# Designing a minibinder for a Rieske domain-containing protein

The target is a Rieske domain-containing protein from Chytriomycetaceae: MCGPGYCAMSSTASTPNQLPTPPSGYFYAGPKSSFTNEITPIETPLSKRFSIVNRRNKLSAVVNICPHQGAPLHTGSCVDIEDFGIVWGSAIVCTRHGWNFDLETGACGSTRFVIDVFDVKVDAQENVFVSLEPKNKDTQGPRRDFGGKESEI

The starting design is a helical minibinder of 90 residues: QESYREKFRRLFRMYIMALRSGGSKEILYEKAKNFKSAFDEYISYYGDSEAEKDFEEFYSAALRAISNPSSSTMMSAYNRIRALLGRLRQ

Predicted structure:
């Protein structure tokens, strides 16, 4: 069952930790309890970072890179997209210049830029999985990720 | 798999976000044109003439909130999209 590279060989490992098997096209992001903060950066299998956003008990996943100048989005904040008593959605706001991005469409409110948004699944054991491919391919606009390299502040 | 009701909600969310974040009028009119494109598609598919009046009232209100932004014009757009969403078949 356990492959050679996955088993702990240390005598201090009393039970092997086996990662949950992701659905096809997804990777395991961690237990839901790891995402109680509003924004949590995670590593992807390609050594890039996503932001997991927890807003109103809904998990969303976006690239961690603002298309303006590459600022890391996990250092930002969330706002509701609301109008007079009704919440229409939520956005992540970059700290550097205040660009906001819809967490479902990836669209910026003030520019034509779009960020990649990924699908998030939570199973009955509260394992969180994130899609490898964006779910918002149909949102039109330029997408700029600087090759996955986040800018230094 | 997105219904037209879901599509209009999504498009309105993007429009409101642009209004509140200070998007240029060019950006705002681009968002508003998406309503017209989506409704033309909806009418082509359903032939739902009952929804045309609600759409035109919404579209006019949405454009007015761009050209003359105020809490009154934004509330009008809000009331009109709710009326349209209640009319749409799917």
């Amino acid at each position: 069952m356990c492959g050679p590279g996955y088993c702990a060989m240390s005598s201090t490992a009393s039970t092997p930790n086996q990662l949950p098997t992701p659905p096809s096209g997804y990777f395991y992001a961690g237990p839901k309890s790891s995402f109680t903060n509003e924004i949590t950066p995670i590593e992807t299998p390609l050594s890039k970072r996503f932001s997991i956003v927890n807003r109103r008990n809904k998990l969303s996943a976006v690239v961690n890179i603002c298309p303006h100048q590459g600022a890391p989005l996990h250092t930002g904040s969330c706002v509701d997209i609301e109008d007079f008593g009704i919440v229409w959605g939520s956005a992540i706001v970059c700290t550097r210049h205040g660009w906001n991005f819809d967490l479902e469409t990836g669209a910026c409110g003030s520019t034509r830029f779009v960020i990649d948004v990924f699908d998030v699944k939570v199973d009955a054991q509260e394992n969180v999985f994130v899609s490898l491919e964006p779910k918002n391919k149909d949102t039109q606009g330029p997408r700029r990720d600087f090759g996955g390299k986040e800018s230094e502040i | 798999q997105e219904s037209y009701r879901e599509k209009f909600r999504r498009l309105f969310r993007m429009y409101i976000m642009a209004l509140r974040s200070g998007g240029s009028k060019e950006i705002l009119y681009e968002k508003a044109k998406n309503f017209k494109s989506a409704f033309d598609e909806y009418i082509s598919y359903y032939g739902d003439s009952e929804a045309e009046k609600d759409f035109e009232e919404f579209y006019s209100a949405a454009l007015r909130a761009i050209s003359n932004p105020s809490s009154s014009t934004m509330m009008s757009a809000y009331n009109r999209i709710r009326a349209l969403l209640g009319r749409l078949r799917q």

The target site has strand residues I81, E82, D83, I86, W88, G89, A91, N100 and D102, and loop residues F84, E104, T105 and A107 through R112. The starting design has no reliably predicted placement on the target. None of these binders has been made or tested, and all structures and binding effects are computed.

## R9→H

How would R9→H change the binder's engagement with the target? It strengthens predicted engagement.

With arginine at this position in helix 1, the binder has no settled placement. With histidine it does, and H9 rests against the target's W88. A compact aromatic ring plausibly suits the flat tryptophan better than a long, charged chain. This mutant becomes the best design so far.

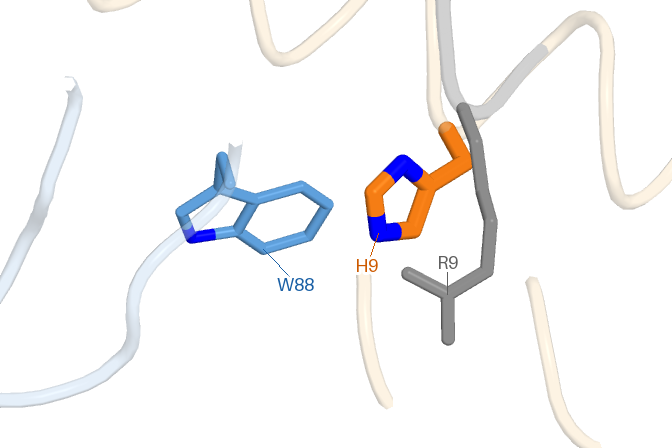
R9→H beside the target's W88, with the old side chain in gray, the new one in orange and target residues in blue. The close-ups each come from a single predicted structure, whose polar contacts are dashed; the text counts only contacts that most of the models share.

## R20→N

In what direction, if any, would R20→N move binding? Downward, by prediction.

The binder's R20, in helix 1, hydrogen-bonds to the backbone of the target's E82 and forms a salt bridge with its D83. With asparagine, the binder's placement becomes uncertain. Asparagine can donate hydrogen bonds, but probably lacks the reach and charge this acidic patch needs. R20 stays.

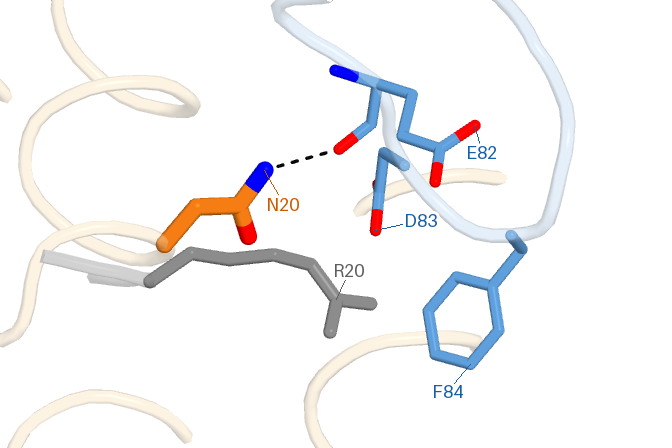
R20→N with the target's E82, D83 and F84.

## S21→T

Is the S21→T mutant an improvement or a regression? It is a predicted regression.

The binder's S21, in helix 1, hydrogen-bonds to the target's N100 and lies against G109 and S110. Threonine keeps the hydroxyl, yet no dependable complex emerges. Its extra methyl group may crowd a close approach to the target's loop, so serine is retained.

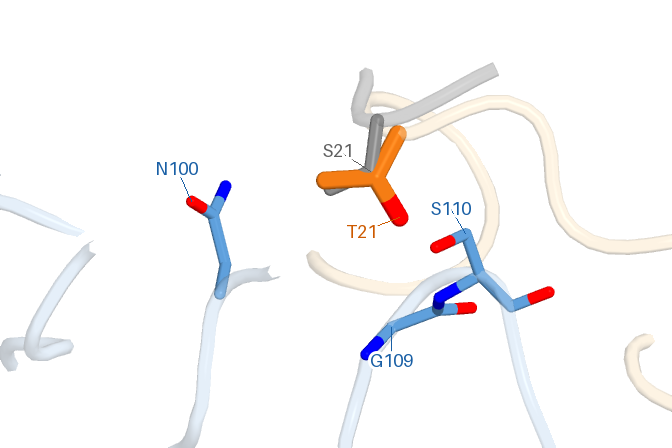
S21→T with the target's N100, G109 and S110.

## S71→M

What is the binding consequence of S71→M? Modelled binding is essentially unaltered.

In the binder's helix 4, S71 only grazes the target's F84, whereas methionine settles against the ring. The pairing is chemically reasonable, but an added contact need not make a better design. The mutation is not carried forward.

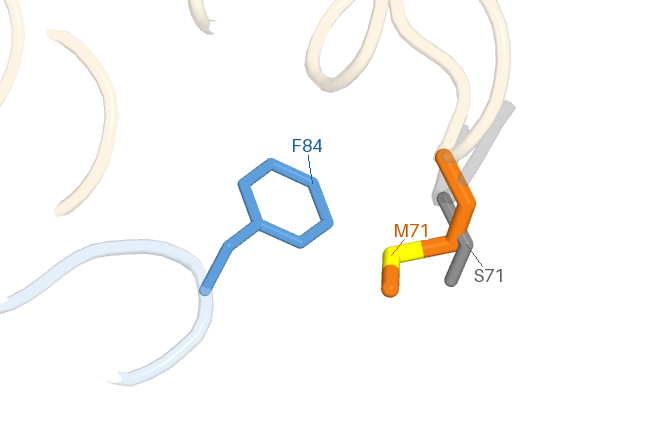
S71→M with the target's F84.

## R20→L

Should the R20→L mutant be considered a downgrade? Yes, the prediction makes it one.

Leucine favors helices, but its side chain can supply neither arginine's hydrogen bond to the target's E82 backbone nor its salt bridge with D83. Those losses likely explain why the mutant cannot be placed reliably. The binder keeps R20.

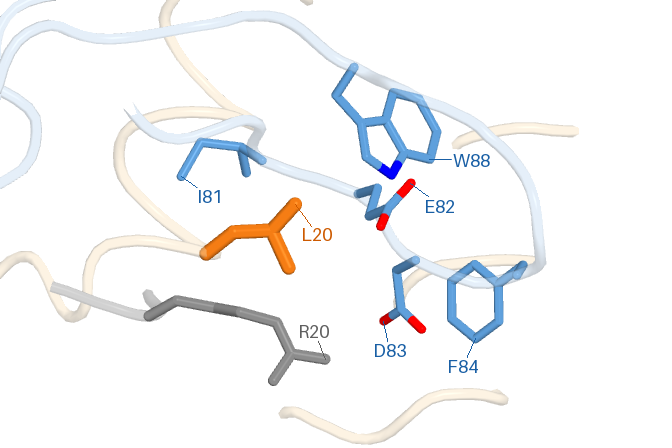
R20→L with the target's I81, E82, D83, F84 and W88.

## H9→K

How would H9→K change engagement with the target? It weakens it in the model.

Lysine replaces the binder ring that lies on the target's W88, and the complex loses its clear arrangement. Lysine and the original arginine both fare worse than histidine, suggesting that this spot prefers a compact ring to a flexible cation. H9 remains.

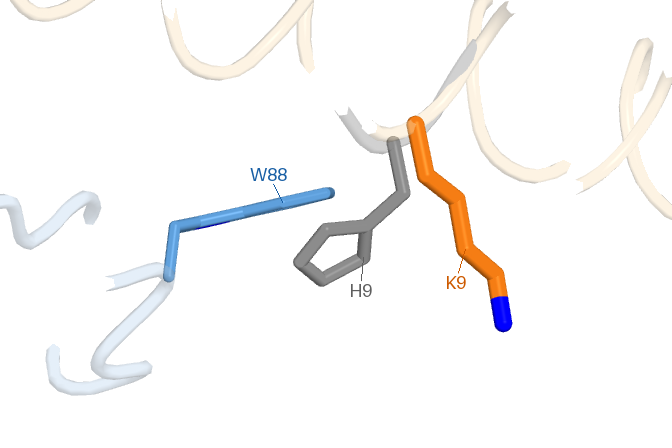
H9→K with the target's W88.

## R20→I

Which way, if any, would R20→I move binding? The prediction moves sharply downward.

Isoleucine removes the binder's means of bonding to the target's E82 backbone and D83, and no trustworthy placement results. Like asparagine and leucine, it is short and uncharged. Branching next to the backbone also suits helices less well, which may add to the cost. It is discarded.

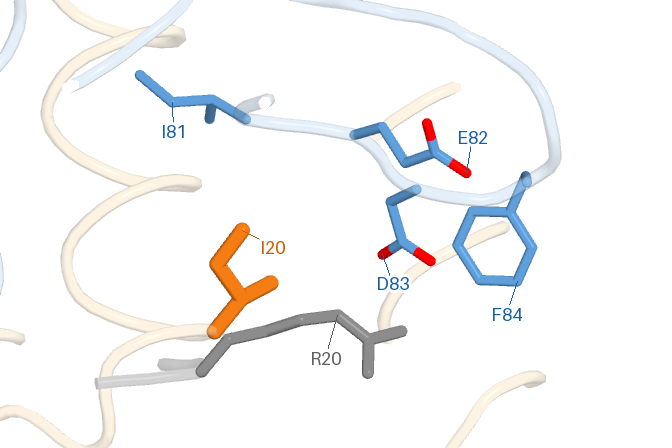
R20→I with the target's I81, E82, D83 and F84.

## N34→E

Does N34→E improve on the best design so far, or fall behind it? It is a large predicted improvement.

Neither asparagine nor glutamate at this position in helix 2 keeps steady contact with the target. Elsewhere, the binder's I16 gains contact with the target's I81 and W88. Glutamate may stabilize the helix and so alter how the binder sits, but the contacts do not establish a cause. The mutant is the new best design so far.

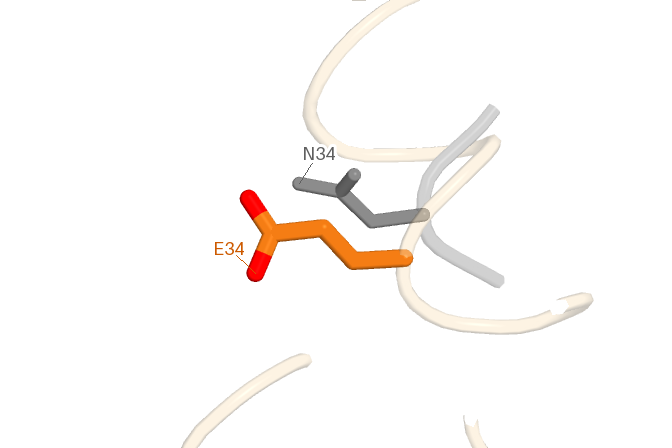
N34→E, with no target residue near enough to be drawn.

## S21→R

What does S21→R mean for binding? Computed binding is greatly reduced.

In the best design so far, the binder's S21 just brushes the target's N100, G109 and S110. With arginine, the model finds no convincing arrangement. Since threonine also does worse, limited room is a likely explanation: even a residue making light contact may need to be small. S21 is kept.

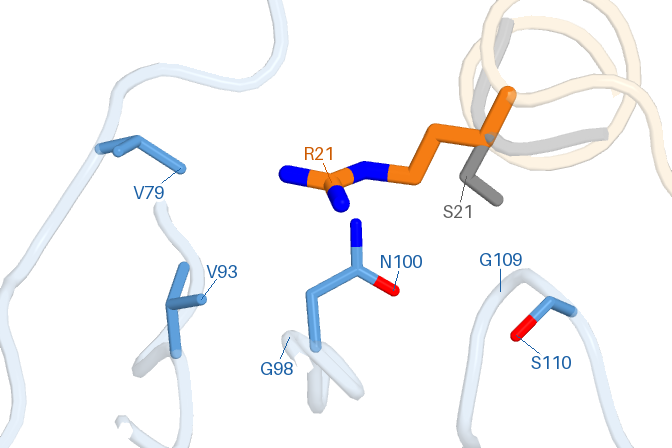
S21→R laid onto the earlier design's pose, with the target's V79, V93, G98, N100, G109 and S110.

## M74→R

Is the M74→R mutant a downgrade? No, it is predicted to be a major upgrade.

The binder's M74, in helix 4, lies against the target's F84. Arginine keeps that contact and also reaches the target's D83, forming a salt bridge. Its long stem and charged tip seem well matched to an aromatic residue beside an acid.

The interface shifts too. The binder's R20 gains contact with the target's D83 and recovers its hydrogen bond to the E82 backbone. The binder's I16 leaves the target's I81 and W88, and the binder's Y78 leaves F84. This mutant takes over as the best design so far.

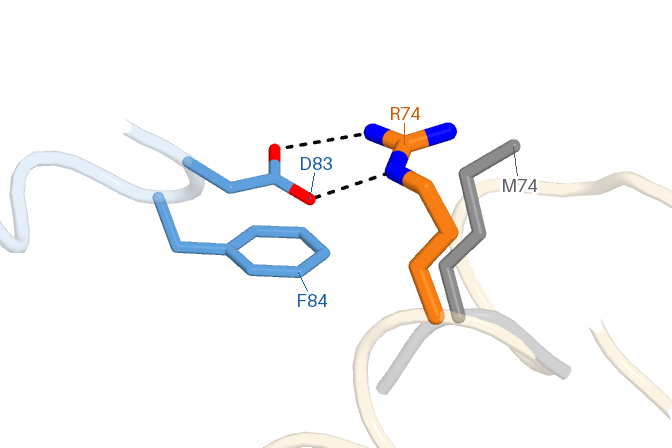
M74→R with the target's D83 and F84.

## R20→K

How would R20→K affect engagement with the target? It leaves predicted engagement about the same.

Lysine preserves the binder's hydrogen bond to the target's E82 backbone, along with the contact and salt bridge at D83, and adds a salt bridge with E82. Set against asparagine, leucine and isoleucine, tried in an earlier design, this suggests that length and positive charge are what count. With no clear gain, R20 stays.

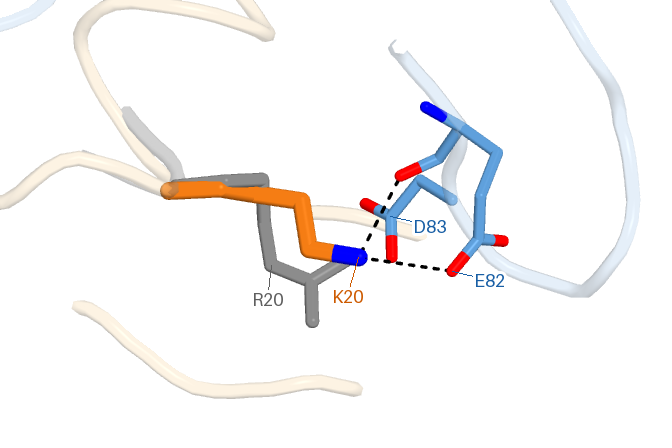
R20→K with the target's E82 and D83.

## S37→R

In what direction, if any, would S37→R move binding? In the model, it roughly stays put.

Neither serine nor arginine at this position in the binder's helix 2 holds a lasting contact with the target. The added charge apparently finds no partner there, and the mutation is left behind.

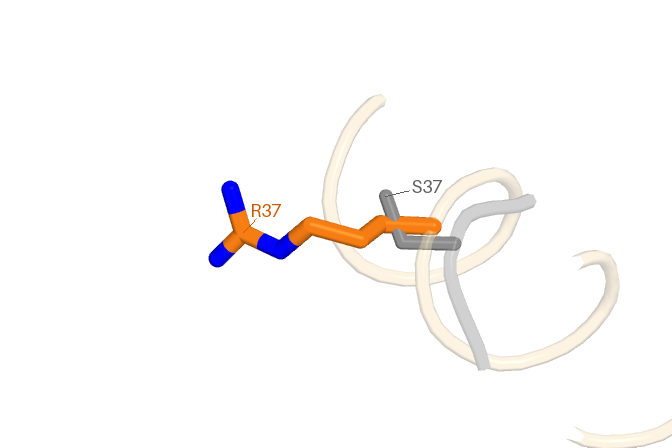
S37→R, with no target residue within drawing range.

## M17→V

Is the M17→V mutant a step forward or a step back? It is a large predicted step back.

From helix 1, the binder's M17 spans the target's I81, N100, D102, C108 and G109. Valine reaches only I81, probably because it is too short to fill the space.

The binder's H9, R10 and R13 also lose their contacts with the target's W88, T105 and I81, respectively. Binder residues I16 and E30 gain contacts with the target's W88 and R112, while the binder's E2 comes near the like-charged target residue D138. M17 is retained.

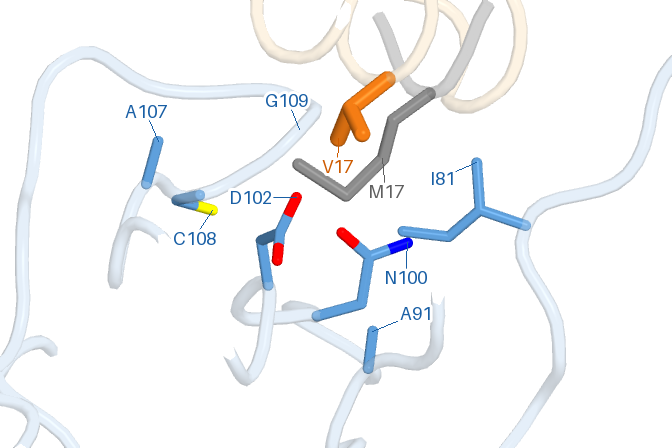
M17→V with the target's I81, A91, N100, D102, A107, C108 and G109.

## R10→N

What is the consequence of R10→N for binding? Predicted binding falls steeply.

The binder's R10, in helix 1, leans on the target's T105, while asparagine makes no steady contact. The binder's M14 picks up the target's A107, which evidently does not compensate. Lost reach may be responsible, or asparagine's poorer fit to a helix. R10 stays.

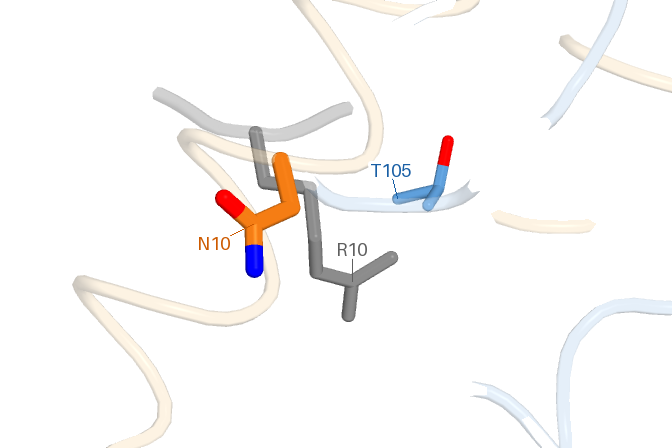
R10→N with the target's T105.

## I16→V

Should the I16→V mutant count as a downgrade? No, it is essentially a lateral move in the prediction.

The binder's I16, in helix 1, touches the target's D83, and the smaller valine touches the target's I81 instead. The position seems to tolerate either branched hydrophobic residue. The mutation is not adopted.

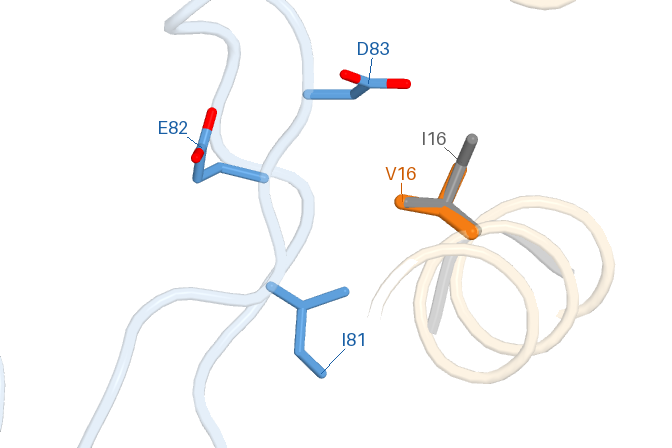
I16→V with the target's I81, E82 and D83.

## The resulting design

The best design overall carries R9→H + N34→E + M74→R: QESYREKFHRLFRMYIMALRSGGSKEILYEKAKEFKSAFDEYISYYGDSEAEKDFEEFYSAALRAISNPSSSTRMSAYNRIRALLGRLRQ

It is predicted to bind far better than the start, with a well-defined interface.

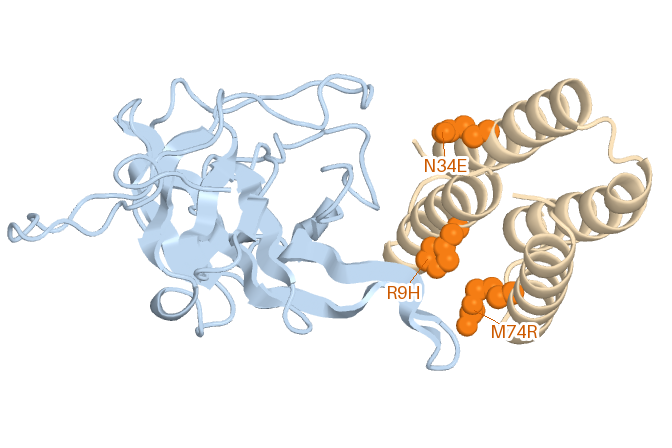
The whole final complex, with the target in pale blue, the binder in pale orange and side chains that differ from the start as orange spheres.

## What this target wants from a binder

The predictions favor an interface centered on helix 1. Binder position 17 calls for a long, flexible hydrophobic residue that reaches from the target's I81 to C108 and G109. Position 9 favors histidine against the target's W88, position 10 arginine against T105, and position 21 a small serine beside N100 and G109. The target's D83 favors long, positive partners: arginine or lysine at binder position 20, and arginine at 74, which also covers F84.

Other modelled contacts go untested by mutation. The binder's F12, Y78, I81 and L85 gather around the target's W88, and its R13 pairs with the target's D102. The binder's E26 and E30 form salt bridges with the target's R112. Away from the interface, glutamate is favored at binder position 34, for reasons that remain unclear.

The predictions argue against short, uncharged residues at binder position 20, larger ones at 21, arginine or lysine at 9, valine at 17 and asparagine at 10. They show little to gain from valine at 16, arginine at 37 or methionine at 71.